The starting design was a 64-residue minibinder that lay against its target, the uncharacterized monothiol glutaredoxin ycf64 of Porphyra purpurea, with two helices and a trailing loop.

Target sequence: MDIETKKVIEQILDNNKIVLFMKGSKLMPMCGFSNTAIQILNTLNTDYFTYDILENENIRQAIKEHSSWPTIPQLYINREFVGGADIMLELFEQGELQAQVETLLAA

Starting design: SMTPKERFFRRGERLIQRLEELMKDPNASEEELEEIINQIIKYLIEFFALIFPELVDDDDFFFQ

Folding the sequences together gives this model.
């Protein structure tokens, strides 16, 4: 991972409490996993930042190294890697994702 | 707290439990069964990507 790519990732995570690295945008997700992630986050009625990794191959590869997770999308809350679409579904179905977001906003 | 891998495997267990419940439920609809089967297929795609990351292209929209 080069220094400029690492700096971009760190800036995104520093400036935003909830970050989704995804394929496509909020308005036009480009894969079903990214669409699922967006639908879950939209249900929470909270602000979140998305980064379309299709726009930058260096960021796409670097974020996988950063999290040690090989797939997209990737959700980060308070700089911490939470998981991809399957983990988001699990946390959402259990009410745990909602609780994490509520804890974050109360802090 | 659980790691992302531990959470992922926990979801797999819950998907299997849900399938077993629907198979035993006389009121389960075909739509409910199809939905859980589709979720299991998507889970297995991600499972394979986690175990063999060098063999799977996560950019392929056809594996959704």
């Amino acid at each position: 991972m080069d220094i400029e790519t690492k700096k971009v990732i760190e800036q995104i995570l520093d400036n935003n409490k909830i970050v989704l690295f995804m394929k496509g945008s909020k308005l036009m997700p480009m894969c079903g996993f990214s669409n699922t992630a967006i639908q879950i986050l939209n249900t929470l009625n909270t602000d979140y930042f998305t980064y379309d990794i299709l726009e930058n191959e260096n960021i796409r590869q670097a974020i996988k190294e950063h999290s040690s997770w090989p797939t997209i999308p990737q959700l980060y809350i308070n700089r911490e890697f939470v998981g991809g679409a399957d983990i988001m579904l699990e946390l959402f179905e259990q009410g745990e994702l909602q609780a994490q977001v509520e804890t974050l906003l109360a802090a | 707290s659980m790691t992302p891998k531990e959470r992922f495997f926990r979801r797999g267990e819950r998907l299997i439990q849900r399938l077993e419940e629907l198979m035993k439920d006389p009121n389960a609809s075909e739509e409910e069964l199809e939905e859980i089967i589709n979720q299991i297929i998507k889970y297995l795609i991600e499972f394979f990507a986690l175990i063999f990351p060098e063999l799977v292209d996560d950019d392929d929209f056809f594996f959704q």

All structures and binding outcomes here were computed, not measured. On the binder's first helix, Pro4, Arg7 and Phe8 covered a hydrophobic patch formed by target Trp69, Phe81, Ile87 and Leu91, while binder Arg11 and Arg14 met an acidic target helix around Glu90. The second helix set Lys42, Glu46 and Leu50 against target Phe33, Thr71 and Pro70, respectively. In the loop, binder Asp58 and Asp59 paired with basic target residues.

In trial 1, the main finding was that A49G weakened the predicted interaction. Binder Ala49, on the second helix, had only grazed target Pro70 and Thr71, yet with glycine the binder could not be placed reliably. Glycine may have loosened the helix, since little direct contact was at stake.

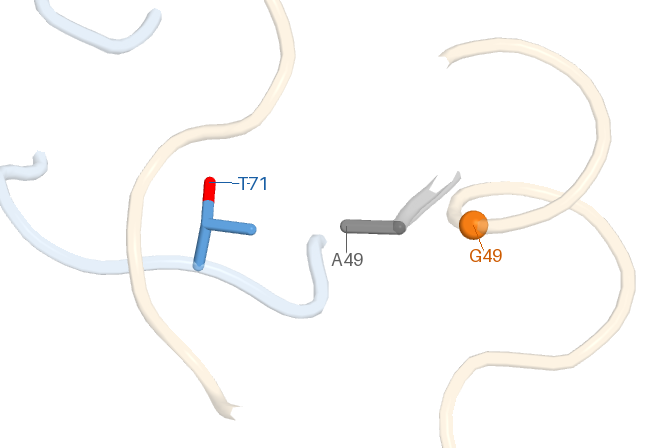
A49G is shown beside target Thr71, with the old side chain in gray, the new in orange and the target in blue. Here and below, any dashes link polar atoms that lie close in one sampled model; a bond that most other predictions lack is treated as absent in the text.

Given D58W in trial 2, the binder was expected to bind about as well as before. Binder Asp58 had formed salt bridges with target Arg60 and Lys64, whereas tryptophan merely brushed target Thr71. Binder Asp57 picked up a bridge to target Arg60, which may have compensated. The mutation was not kept.

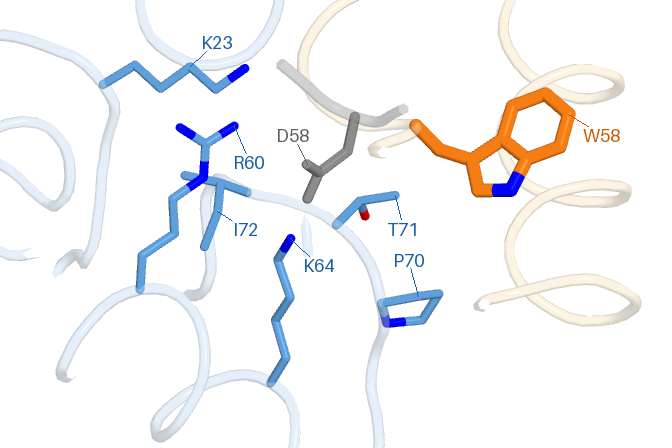
D58W is shown with target Lys23, Arg60, Lys64 and Thr71.

In trial 3, E46M left the modelled binder about as sticky toward the target as it had been. Binder Glu46 had hydrogen-bonded to target Thr71 but sat near the like charge of target Asp86. Methionine removed both the bond and the repulsion and rested on target Trp69, Pro70 and Thr71, while binder Phe8 lost its packing. These changes possibly cancelled, and the starting design remained the current lead.

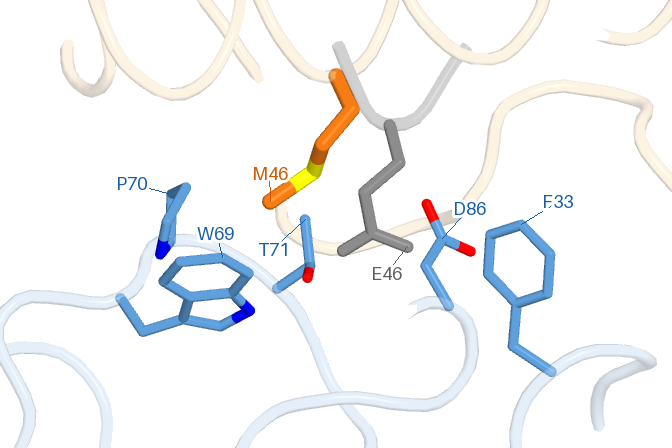
E46M is shown with target Trp69, Pro70, Thr71 and Asp86.

When R7V and Y43W were applied in trial 4, predicted binding rose sharply. Binder Val7 gave up the arginine's salt bridge to target Glu96 but stayed against target Ile87 and Leu91, suitable partners for a hydrophobic side chain, and also touched target Glu90. Binder Arg10 took over the lost bridge, although binder Arg11 lost its bridges to target Asp86 and Glu90. On the second helix, Trp43 leaned on target Asp86, which tyrosine had scarcely reached. Neither mutation could be credited alone, and both entered the current lead.

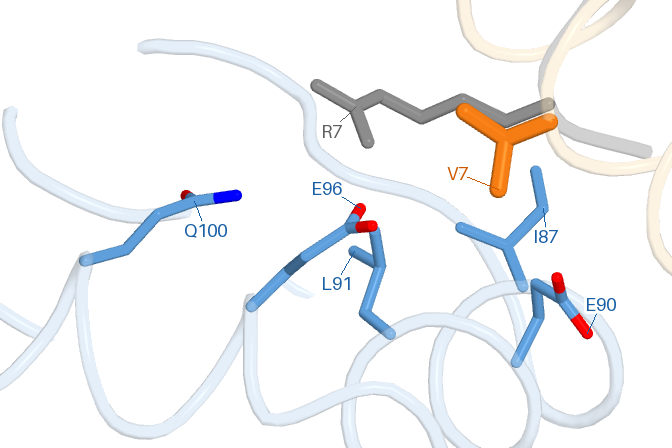
R7V is shown with target Ile87, Glu90, Leu91 and Glu96.

For R14K with E46Q, in trial 5, the predicted effect on binding was unfavorable. Binder Lys14 preserved the salt bridge to target Glu90 but lost the arginine's contact with target Gln94. Binder Gln46 still hydrogen-bonded to target Thr71 and added contact with target Phe33. However, the contacts that binder Arg10 and Trp43 had gained in trial 4 disappeared, which may explain the decline.

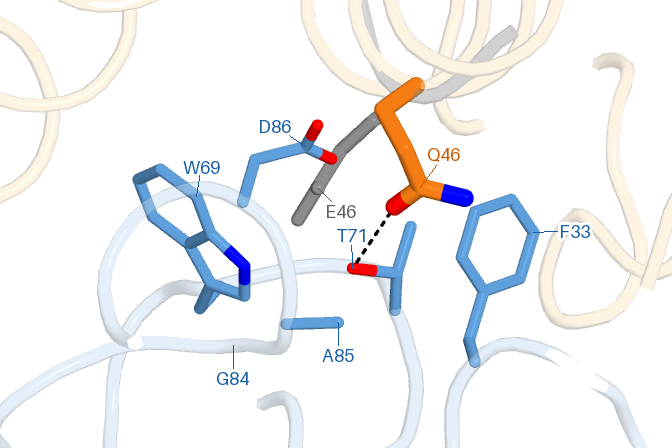
E46Q is shown with target Phe33, Thr71 and Asp86.

The key result of trial 6 was that P4M with R10H greatly weakened the computed interaction. Binder Pro4 had nestled against target Trp69 and Phe81, and binder Arg10 had bridged target Glu90 and Glu96. The mutant had no dependable bound arrangement. Losing either the compact proline ring or the arginine's charge could have been responsible.

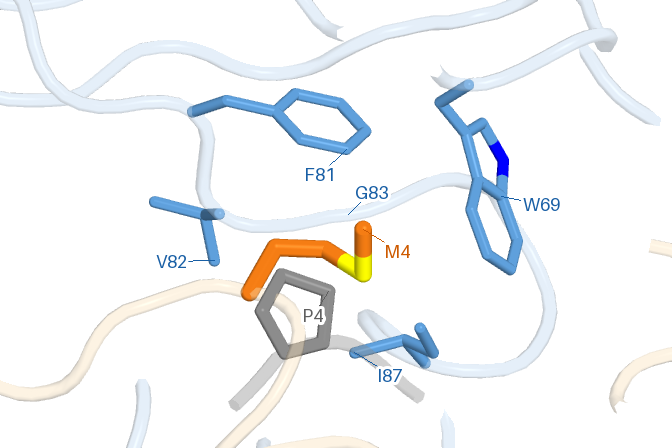
P4M is shown with target Trp69, Phe81 and Ile87.

Given R10N and R14H in trial 7, the binder was predicted to bind worse than the current lead. Binder Asn10 hardly reached target Glu90, and binder His14 offered that residue a hydrogen bond in place of a salt bridge. Binder Arg11 regained bridges to target Asp86 and Glu90, but this apparently did not make up for removing two long, positive side chains from an acidic surface.

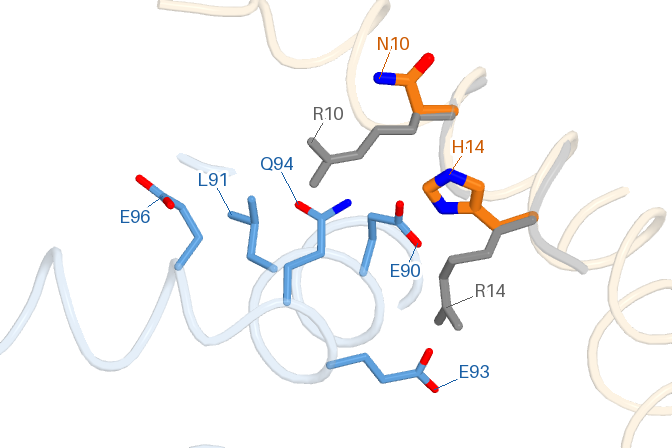
R10N and R14H are shown with target Glu90, Gln94 and Glu96.

In trial 8, K42N rendered the modelled binder slightly stickier, and the mutation joined the current lead. Both lysine and asparagine at this second-helix position lay against target Phe33, so the contacts did not explain the gain.

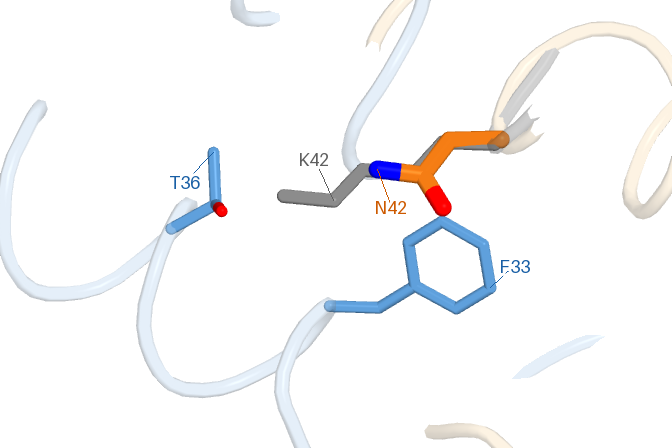
K42N is shown with target Phe33 and Thr36.

When P26G and E34R were applied in trial 9, predicted binding stayed roughly flat. Neither binder position, 26 in a loop or 34 on the second helix, made lasting contact with the target before or after. Added contacts at binder Arg11 and Asp58 brought no evident benefit, and the pair was dropped.

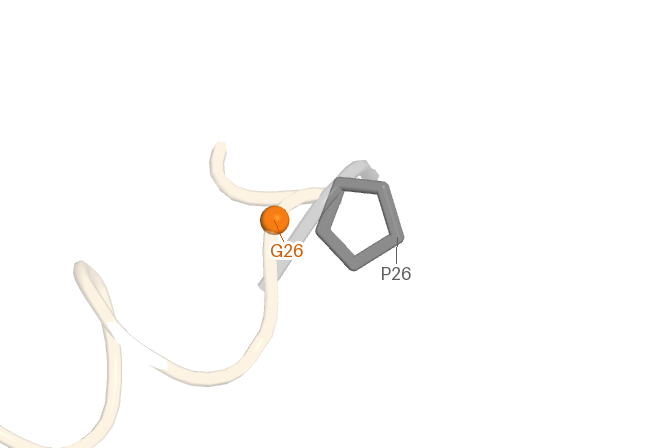
P26G is shown with no target residue near enough to draw.

For E46H with Q64K, in trial 10, the computed effect on binding was slightly favorable. Binder His46 gave up the glutamate's hydrogen bonds to target Trp69 and Thr71, formed one to target Asp86, and fitted against that residue and target Phe33 and Thr71. At the binder's terminus, Lys64 lost the glutamine's faint contacts around target Phe33. Replacing charge repulsion with a hydrogen bond plausibly helped, although the histidine was not tested alone. Both mutations were carried forward.

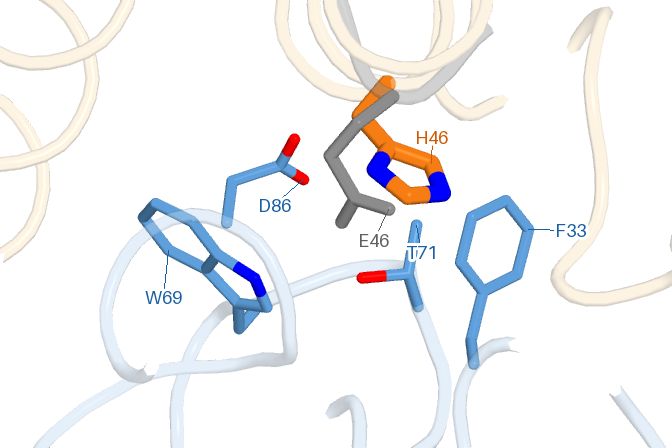
E46H is shown with target Phe33, Trp69, Thr71 and Asp86.

The finding in trial 11 was that P26G with N42H left the predicted interaction essentially unchanged. Binder Gly26 made no stable target contact, and binder His42 rested on target Phe33 as asparagine had. Neither mutation was retained.

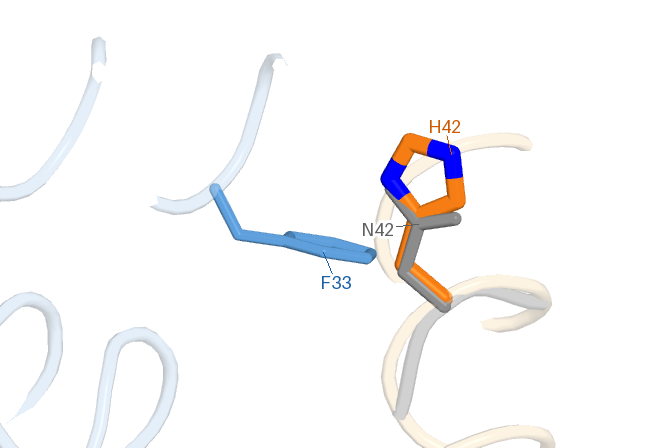
N42H is shown with target Phe33.

Given F8Y in trial 12, the binder was expected to bind worse than the current lead. Binder Tyr8 touched target Trp69, Asp86 and Ile87, just as phenylalanine had. Elsewhere, binder Trp43 lost contact with target Asp86, and the binder's loop exchanged some of its partners. The added hydroxyl may have been poorly accommodated in this largely nonpolar site.

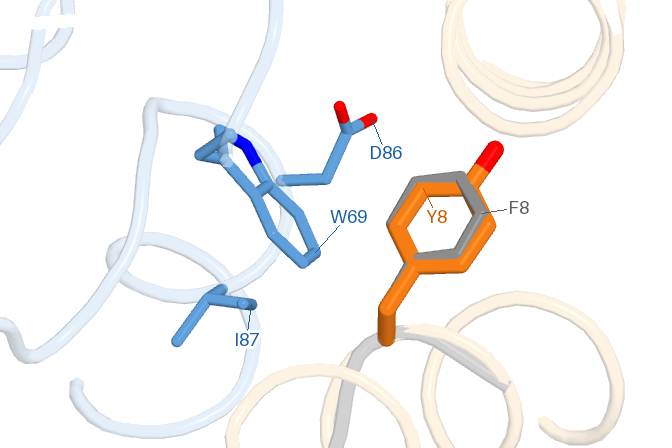
F8Y is shown with target Trp69, Asp86 and Ile87.

In trial 13, P4W with V7I rendered the modelled binder far less sticky. Binder Trp4 kept the proline's aromatic partners and reached target Ile87, while binder Ile7 lost the valine's contact with that residue. Binder Lys5, Phe8 and Arg10 lost packing against target Trp69, Asp86 and Glu90, respectively, suggesting that the extra bulk had shifted the first helix.

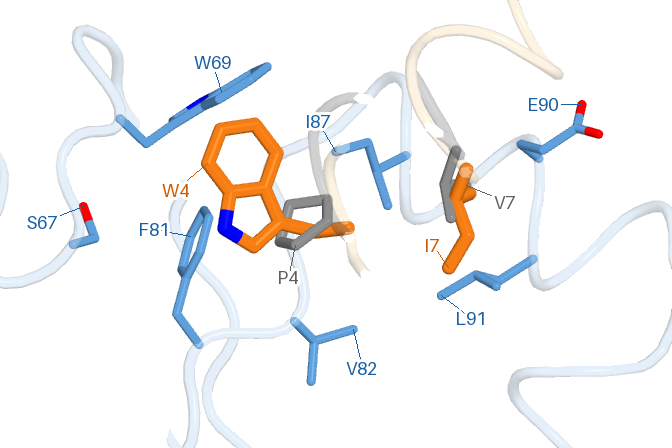
P4W and V7I are shown with target Trp69, Phe81, Ile87 and Leu91.

When P4F and A49Y were applied in trial 14, predicted binding fell steeply. Binder Phe4 likewise extended to target Ile87, and binder Tyr49 settled on target Pro70. The same first-helix contacts were lost as in trial 13, and again new salt bridges from binder Arg14 and Arg18 to target Glu93 did not rescue the design. This repetition implicated bulk at position 4, although that position was never mutated alone.

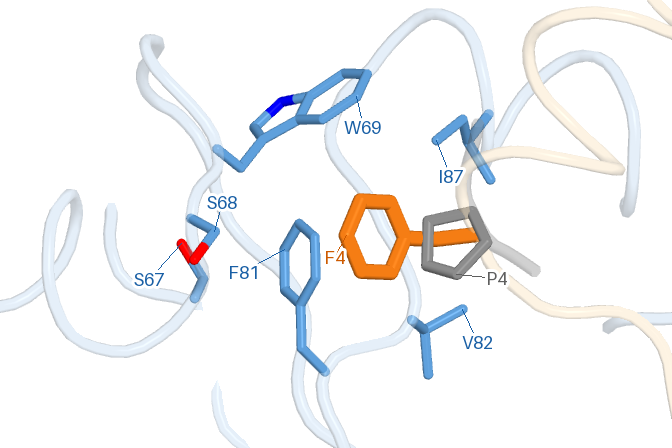
P4F is shown with target Trp69, Phe81 and Ile87.

The best design overall came from trial 10 and carried R7V, K42N, Y43W, E46H and Q64K. It was predicted to bind far better than the starting design, with a confidently modelled interface.

Final design: SMTPKEVFFRRGERLIQRLEELMKDPNASEEELEEIINQIINWLIHFFALIFPELVDDDDFFFK

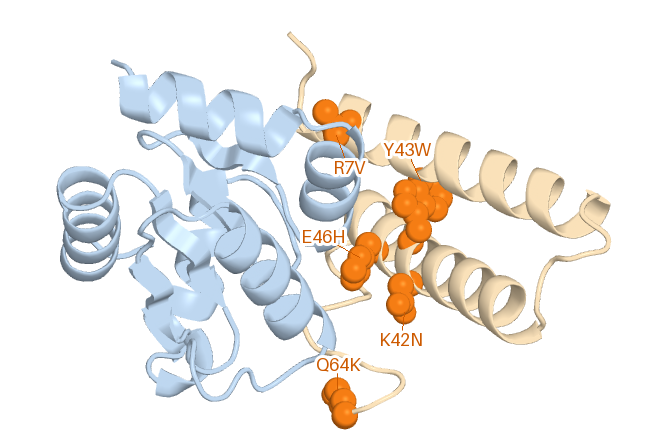
The final complex is shown with the target in pale blue, the binder in pale orange and the side chains that differ from the start as orange spheres.

Against this target, the predictions favored a first helix that presented compact Pro4 and Val7 and nonpolar Phe8 to the patch of target Trp69, Phe81, Ile87 and Leu91. They also favored arginines at binder positions 10, 11 and 14, facing target Glu90, Glu93 and Glu96. On the second helix, the preferred set was Asn42 on target Phe33, with aromatic Trp43 and hydrogen-bonding His46 at target Asp86, although binder Val7, Trp43 and His46 were each assessed only in a pair. Binder Leu50 covered target Trp69 and Pro70, and the acidic loop met target Arg60 and Lys64, though binder Asp58 was replaceable. The predictions disfavored glycine at binder position 49 and tyrosine at 8 and, on the evidence of paired mutations, larger side chains at 4 and shorter replacements for the arginines at 10 and 14.